User: The target is a glutaredoxin-like protein from Acidobacteriota: MEVKVYGTSWCEDTQRTLKQLSGFGVAYEYIDIEQDTEAARWVREQNGGKQRTPTLEVGGQILSVPDEEELESVLREKGFMA

The starting nanobody, numbered sequentially, is: QVQLQESGGGLVQAGGSLRLSCAASGRSLSDLNVAWFRQTPGKEREFVAAILAVPDLELYADSVKGRLTISRGNAKNTVSLQMNVLKPDDTAVYYCAAYDGRSSGGFQYWGQGTQVTVSS

Structure prediction before any mutation:
């Protein structure tokens, strides 16, 4: 069971999400969609054809550009943090 | 077995500087995400800064942005935290921690901490 972050390192929303995960001590797999065309396509499929970053997979649940409260809530629900 | 050890703490007057170092044995830090946390008695641990391996990014808590710089010393297998313009509120035990961004389970390795005390 993993946390996956699909994004680009220059995207401010992606940076904010990575900062939040780091602050919680939650490990994640980072997928750079500029280097992975299949991942970029998958991101668009999850977002109505739009390439929205970050897109996360948290314990199987997909989150599109979550705000801090939404991400924290899902992480707790899925057991990645207390 | 991976072990982390912090160094560089101490007593400093407000406005001063300290450089903390996190040294690792048993595994290279260059492939790991490394973060600094700090804690004062009776309070929850607070994120300070991180240097990520993937993606290659440096991240800082808002409370320290502009005063602290995190960097890698790959030749010595270290991560350093340069702390400038220190304030009494920066007084805490500072811990380094590391995790592999490609595996689950949170921070897998923790140091024992180094005390930073800032007097006015």
């Amino acid at each position: 069971m993993e946390v996956k972050v699909y994004g680009t390192s220059w995207c401010e929303d992606t940076q904010r999400t990575l900062k939040q995960l780091s602050g919680f001590g939650v490990a994640y797999e980072y997928i750079d969609i500029e280097q992975d065309t299949e991942a970029a396509r998958w991101v668009r499929e999850q977002n109505g054809g739009k390439q929205r970053t970050p897109t996360l997979e948290v314990g199987g649940q997909i989150l599109s550009v979550p705000d801090e409260e939404e991400l924290e809530s899902v992480l707790r629900e899925k057991g990645f943090m207390a | 077995q991976v072990q982390l050890q912090e160094s560089g703490g101490g007593l400093v007057q407000a406005g001063g500087s300290l450089r903390l170092s996190c040294a690792a044995s048993g595994r290279s830090l260059s492939d790991l995400n490394v973060a600094w946390f700090r804690q004062t008695p009776g309070k929850e641990r607070e994120f300070v800064a991180a240097i990520l391996a993937v993606p290659d990014l440096e991240l800082y808590a808002d409370s320290v942005k502009g005063r602290l710089t995190i960097s890698r010393g790959n030749a010595k297998n270290t991560v350093s935290l340069q702390m400038n313009v220190l304030k009494p509120d920066d007084t805490a035990v500072y811990y380094c921690a590391a995790y592999d961004g490609r595996s689950s389970g949170g921070f897998q390795y923790w140091g024992q901490g180094t005390q930073v005390t800032v007097s006015s």

Where does it sit?

Reply: Its CDR2 and framework cover the target's helical Gln15, Leu18, Lys19, Ser22 and Gly23, with CDR2 also reaching Ser9 and Tyr30. CDR3 lies over target Gly25, Ala27 and Tyr28. All structures and binding changes here are computed, not measured.

User: In CDR3, Gly101 grazes target Tyr28 and Glu29. What affinity change is expected for p.Gly101Pro?

Reply: None to speak of, so the start remains the running best. Proline stiffens the backbone but makes the same faint contacts.

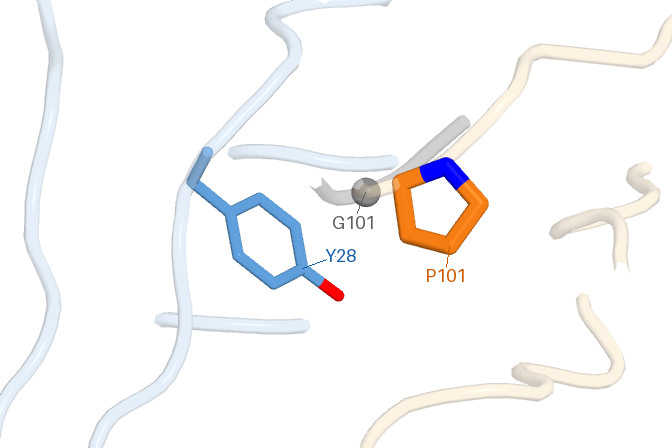
p.Gly101Pro beside target Tyr28, with the old residue gray, the new orange and the target blue. Here and below, any dashes link polar atoms that lie close in one sampled model; the discussion ignores those that don't recur across predictions.

User: In CDR2, Pro55 rests against target Ser9, Leu18 and Tyr30. Does p.Pro55Tyr undermine the running best?

Reply: Yes, badly, in the prediction. No reliable placement emerges, perhaps because tyrosine is too bulky here.

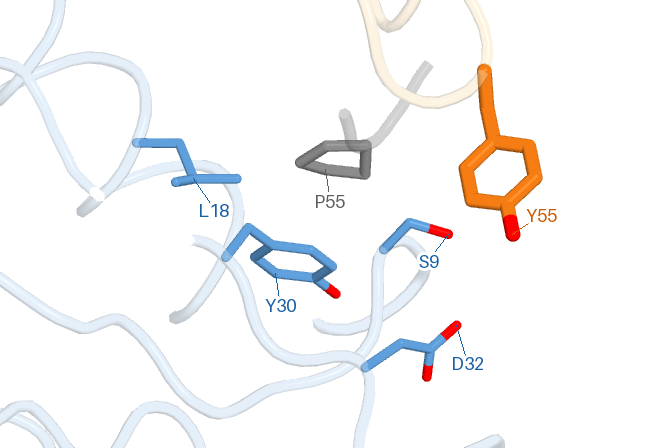
p.Pro55Tyr overlaid on the earlier pose, with target Ser9, Leu18, Tyr30 and Asp32.

User: Phe107 in CDR3 lies against target Gly25, their backbones hydrogen-bonded. Describe how p.Phe107Tyr binds.

Reply: More tightly, by prediction, and it becomes the running best. The ring stays against Gly25, while a hydrogen bond to target Ser22's backbone replaces the old one. The added hydroxyl probably supplies it.

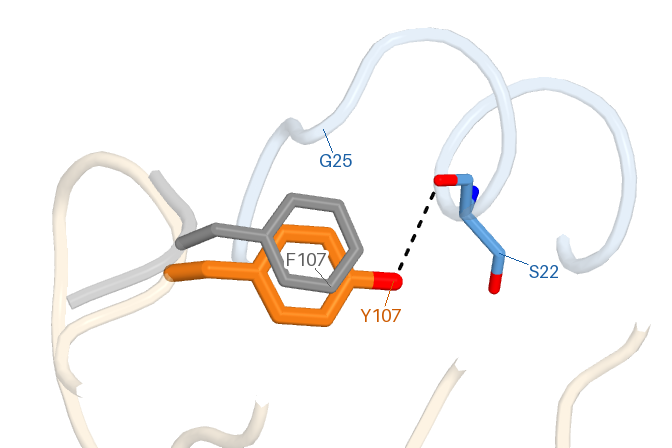
p.Phe107Tyr with target Ser22 and Gly25.

User: Leu52 in CDR2 touches target Leu18, Pro55 touches Ser9, Leu18 and Tyr30, and Gly106 in CDR3 brushes Gly25. How does p.Leu52Gly/p.Pro55Leu/p.Gly106Leu alter the interaction?

Reply: The modelled interaction is greatly diminished, with no dependable pose. Stripping away Leu52's hydrophobic side chain may be costly, but the mutations cannot be separated.

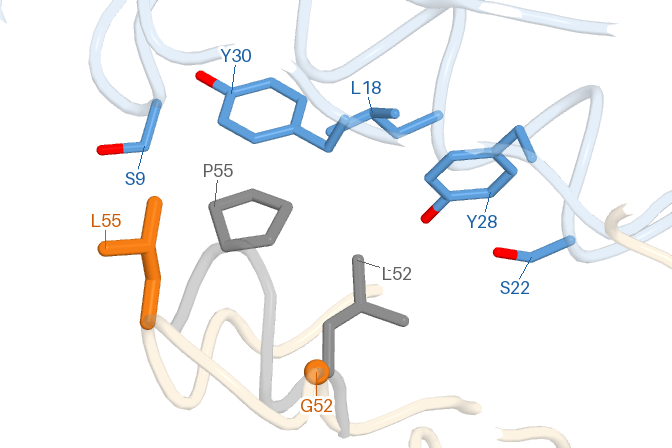
p.Leu52Gly/p.Pro55Leu overlaid on the earlier pose, with target Ser9, Leu18, Ser22, Tyr28 and Tyr30.

User: Gly101 still skims target Tyr28 and Glu29. What is expected of p.Gly101Pro with Tyr107 present?

Reply: No appreciable change in predicted affinity, and it is not kept. Proline's contacts stay slight, and binder Phe37 loses touch with target Gly23.

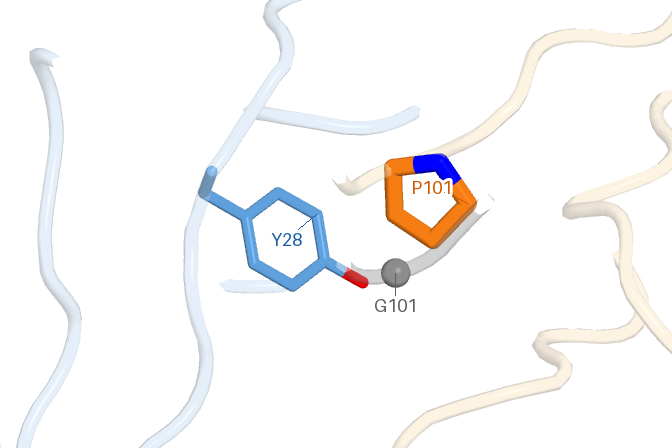
p.Gly101Pro next to target Tyr28.

User: Besides Gly101's light contacts, Ser104 in CDR3 grazes target Met1 and Ala27. Does p.Gly101Asp/p.Ser104Asn undermine the running best?

Reply: No, it keeps pace in the model, without replacing it. Asp101 only brushes Ala27 and Asn104 finds no lasting partner, so these polar groups apparently add little.

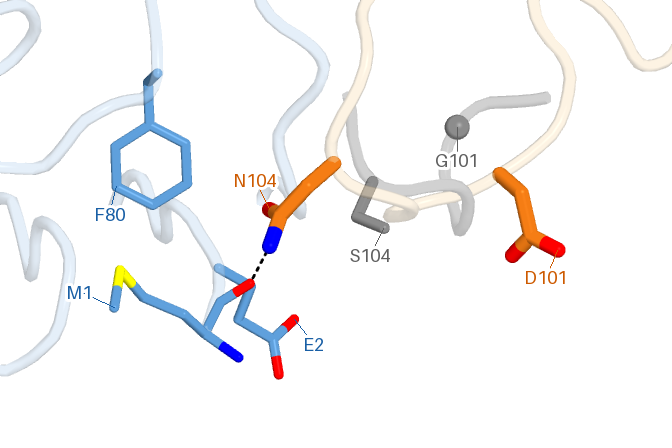
p.Gly101Asp/p.Ser104Asn with target Met1, Glu2 and Phe80, the old binder overlaid on the new pose.

User: Leu52 leans on target Leu18, while Leu57 lightly touches Ser9, Gln15 and Leu18. Describe how p.Leu52Asn/p.Leu57Glu binds.

Reply: Far more weakly, the model predicts, and its placement is uncertain. Polar and charged groups probably make poor substitutes for leucines beside a hydrophobic patch.

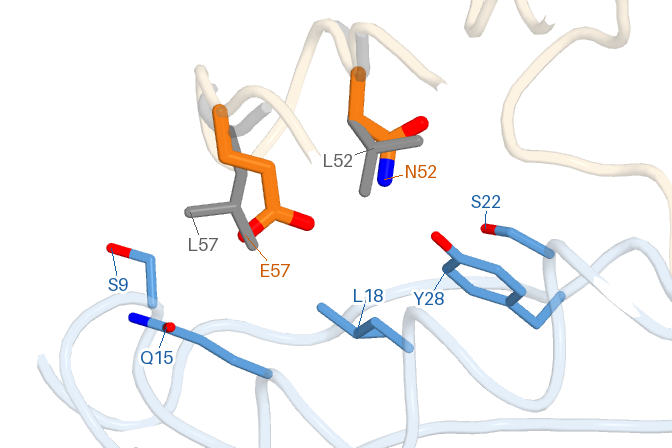
p.Leu52Asn/p.Leu57Glu overlaid on the earlier pose, with target Ser9, Gln15, Leu18, Ser22 and Tyr28.

User: Leu59 in CDR2 sits against target Leu18 and Lys19. How does p.Leu59Ile alter the interaction?

Reply: The predicted interaction is diminished. Ile59 keeps both contacts and adds Ser22, but the pose moves. Binder Tyr99 gains a hydrogen bond to target Tyr28's backbone and Tyr107 reaches Ala27, while binder Phe37, Phe47 and Leu52 lose target Gly23, Lys19 and Leu18, respectively. Branching nearer the backbone may fit the helix less well.

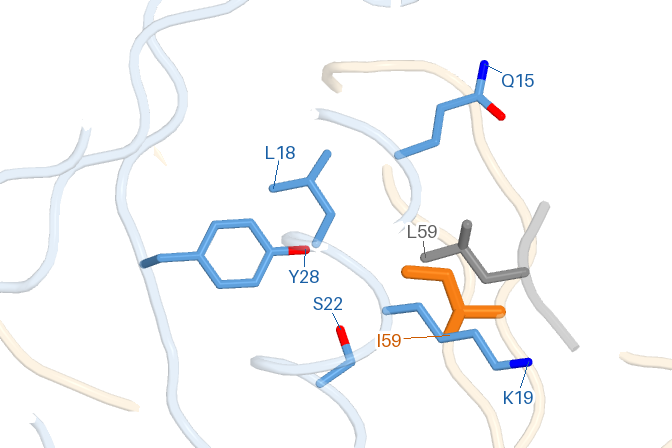
p.Leu59Ile with target Gln15, Leu18, Lys19, Ser22 and Tyr28.

User: Pro55 still meets target Ser9, Leu18 and Tyr30. What affinity change is expected for p.Pro55Trp?

Reply: A large predicted decrease. Trp55 touches Gln35 instead. Binder Leu52 moves to target Tyr28 and Tyr30 and Tyr99 bonds to Tyr28's backbone, but the same three helix contacts disappear. As with tyrosine, a large ring seems hard to accommodate.

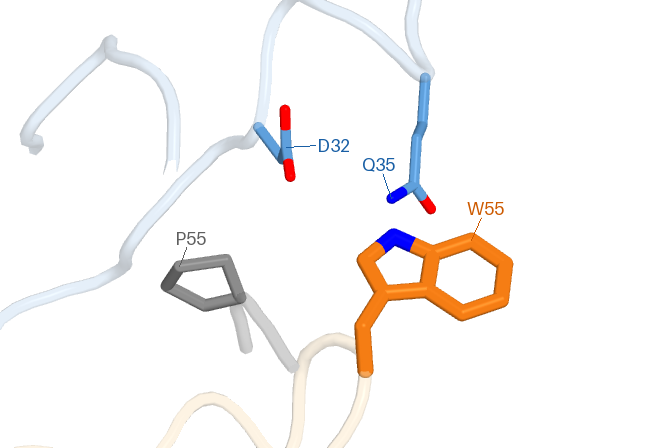
p.Pro55Trp with target Asp32 and Gln35, the old binder overlaid on the new pose.

User: Tyr107 covers target Gly25 and bonds to Ser22's backbone. Does p.Tyr107Pro undermine the running best?

Reply: Yes, severely, according to the model. Proline holds no stable contact, probably because it offers neither an aromatic ring nor a hydrogen-bond donor.

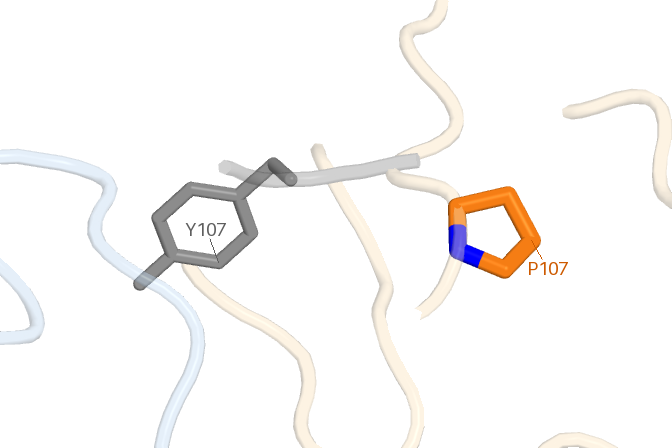
p.Tyr107Pro, with the old binder overlaid on the new pose and no target residue close enough to draw.

User: Pro55 contacts target Ser9, Leu18 and Tyr30, while Glu58 in CDR2 has no regular partner. Describe how p.Pro55Leu/p.Glu58Thr binds.

Reply: It is predicted to bind more tightly and becomes the running best. The pose shifts, placing Leu55 against target Asp32 and Gln35, while Thr58 stays unengaged. Binder Asn33 bonds to target Tyr28's backbone, and Leu52 trades Leu18 for Tyr28 and Tyr30. Binder Phe37 and Phe47 lose Gly23 and Lys19.

Leucine may fit where larger rings cannot, and dropping a negative charge may suit this acidic target, but neither mutation is isolated.

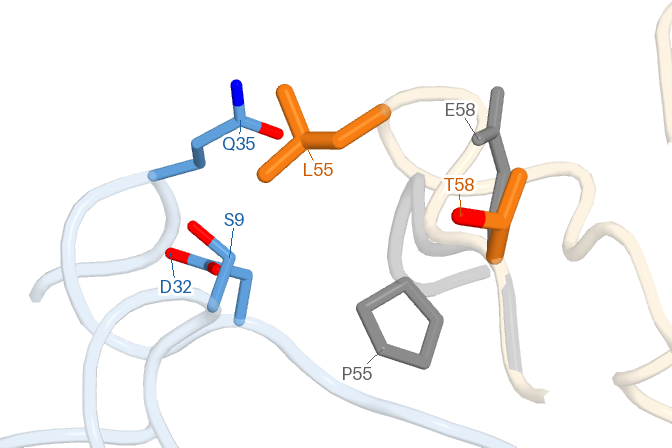
p.Pro55Leu/p.Glu58Thr with target Ser9, Asp32 and Gln35, the old binder overlaid on the new pose.

User: Ala53 in CDR2 has no consistent contact, Gly101 grazes target Tyr28 and Glu29, and Arg102 grazes Glu29. How does p.Ala53Lys/p.Gly101Pro/p.Arg102Ser alter the interaction?

Reply: The computed interaction is enhanced, and all three are carried forward. Pro101 now presses against Glu29, while Lys53 and Ser102 have no steady partners. The shifted pose may bring proline within reach, though this trial alone cannot assign credit.

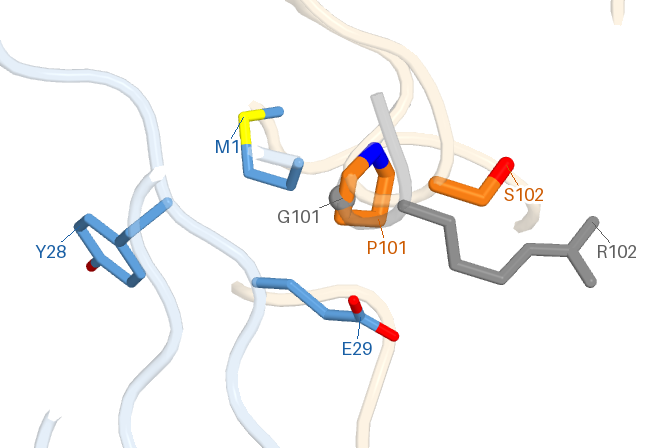
p.Gly101Pro/p.Arg102Ser with target Met1, Tyr28 and Glu29.

User: Asn33 in CDR1 hydrogen-bonds to target Tyr28's backbone. What affinity change is expected for p.Asn33Tyr?

Reply: A steep predicted drop. Tyr33 lies against Tyr28 and bonds to Tyr30's backbone instead. These contacts do not explain the loss, though the smaller amide may simply fit better.

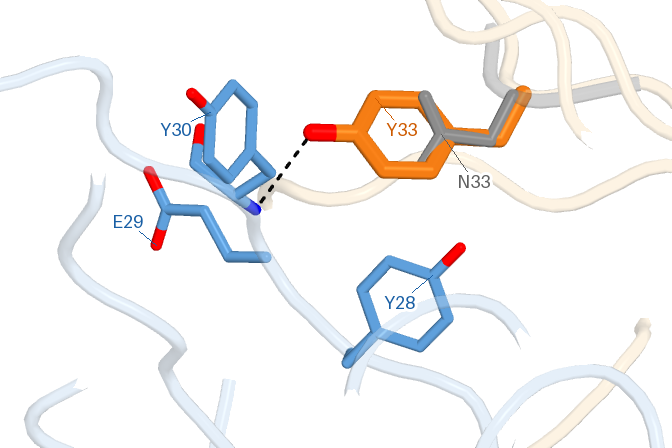
p.Asn33Tyr with target Tyr28, Glu29 and Tyr30.

User: Tyr99 in CDR3 covers target Ala27 and Tyr28 and bonds to Tyr28's backbone, whereas Ser103 has no lasting contact. Does p.Tyr99Lys/p.Ser103Gln undermine the running best?

Reply: Yes, predicted binding falls sharply, with no trustworthy pose. Losing tyrosine's flat ring and hydroxyl is a plausible cause, though Gln103 may contribute.

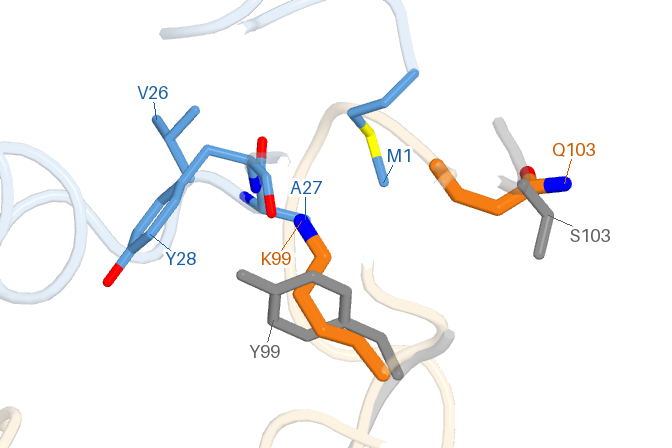
p.Tyr99Lys/p.Ser103Gln overlaid on the earlier pose, with target Met1, Val26, Ala27 and Tyr28.

User: Pro101 rests on target Glu29. Describe how the reversion p.Pro101Gly binds.

Reply: More weakly, in the model. Glycine only skims Glu29, and binder Asn33 loses its bond to target Tyr28. This isolates a benefit of proline that the earlier pose lacks, probably from contact and loop stiffness together.

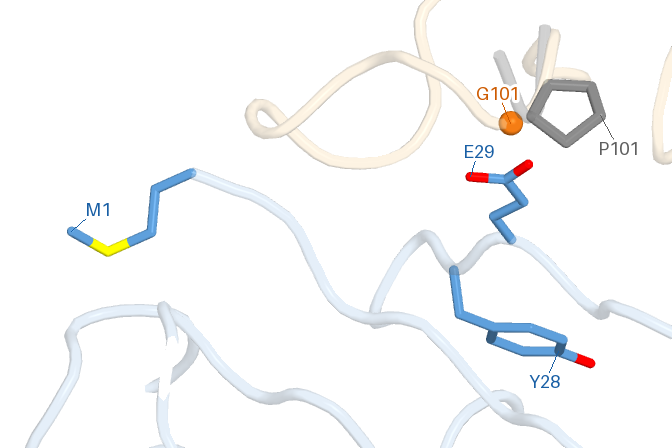
p.Pro101Gly with target Met1, Tyr28 and Glu29.

User: Leu59 touches target Leu18, and Ser103 remains unengaged. How does p.Leu59Met/p.Ser103Arg alter the interaction?

Reply: The predicted interaction is much diminished, and no pose is convincing. Flexible methionine may fit Leu18 poorly, or arginine may disturb CDR3.

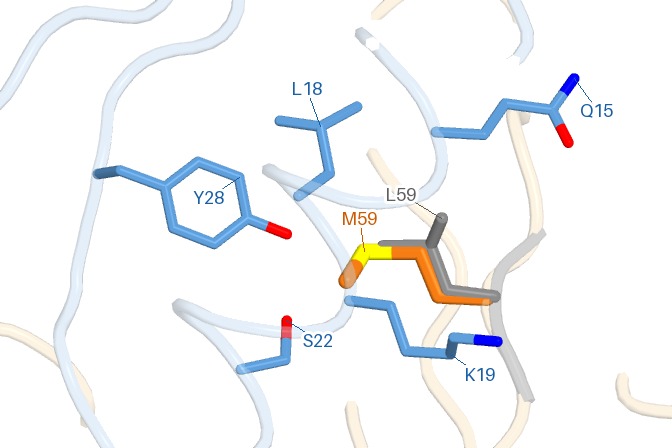
p.Leu59Met overlaid on the earlier pose, with target Gln15, Leu18, Lys19, Ser22 and Tyr28.

User: Leu55 meets target Asp32 and Gln35, Tyr99 holds Ala27 and Tyr28, and Ser102 lacks a partner. What affinity change is expected for p.Leu55Lys/p.Tyr99Ile/p.Ser102Phe?

Reply: A large predicted decrease. Lys55 keeps both contacts and forms salt bridges with target Asp32 and Glu34. Phe102 meets Glu29, and binder Gly105 pairs backbones with Ala27. However, Ile99 retains only Ala27, Asn33 loses its bond to Tyr28, and Pro101 leaves Glu29. The gains apparently cannot offset the lost hold on Tyr28.

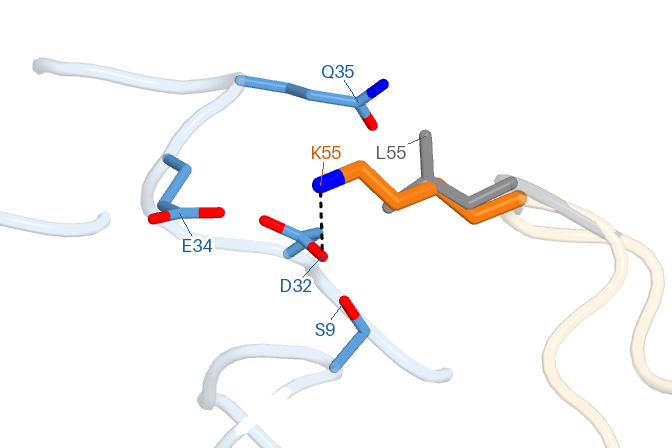
p.Leu55Lys with target Ser9, Asp32, Glu34 and Gln35.

User: Which design is best overall?

Reply: The one carrying p.Ala53Lys/p.Pro55Leu/p.Glu58Thr/p.Gly101Pro/p.Arg102Ser/p.Phe107Tyr, predicted to bind far better than the start, with a confidently modelled interface: QVQLQESGGGLVQAGGSLRLSCAASGRSLSDLNVAWFRQTPGKEREFVAAILKVLDLTLYADSVKGRLTISRGNAKNTVSLQMNVLKPDDTAVYYCAAYDPSSSGGYQYWGQGTQVTVSS

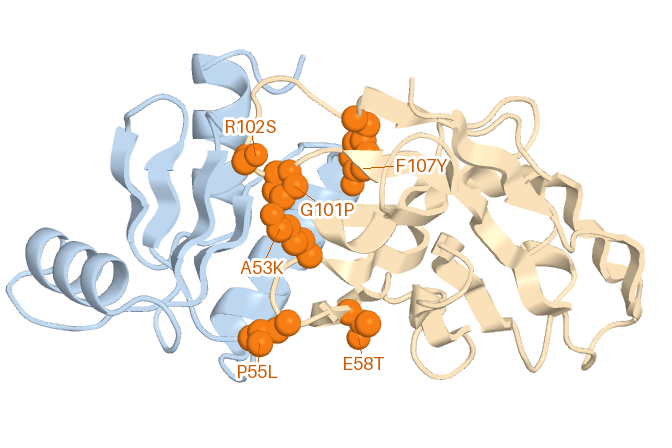
The final complex, target pale blue and binder pale orange, with changed side chains as orange spheres.

User: What does this target want from a binder?

Reply: The predictions favor a hold on target Tyr28, with a small amide at binder position 33 and tyrosine at 99 both bonding to its backbone. They favor aliphatic CDR2 side chains: Leu52, Val54 and Leu57 around target Tyr30, Leu55 against Asp32 and Gln35, and Leu59 on Leu18. In this pose, binder Pro101 suits target Glu29.

From the framework, Phe47 covers target Ser22 and Gly23, and Asp62 forms a salt bridge with Lys19, though neither is varied. Binder Tyr107 helps in the earlier pose but is not among the final interface's main contacts.

The predictions disfavor large aromatics at binder positions 33 and 55, isoleucine at 59 and proline at 107. Replacing Leu52 or Tyr99 also looks risky, although that evidence comes only from combined mutations.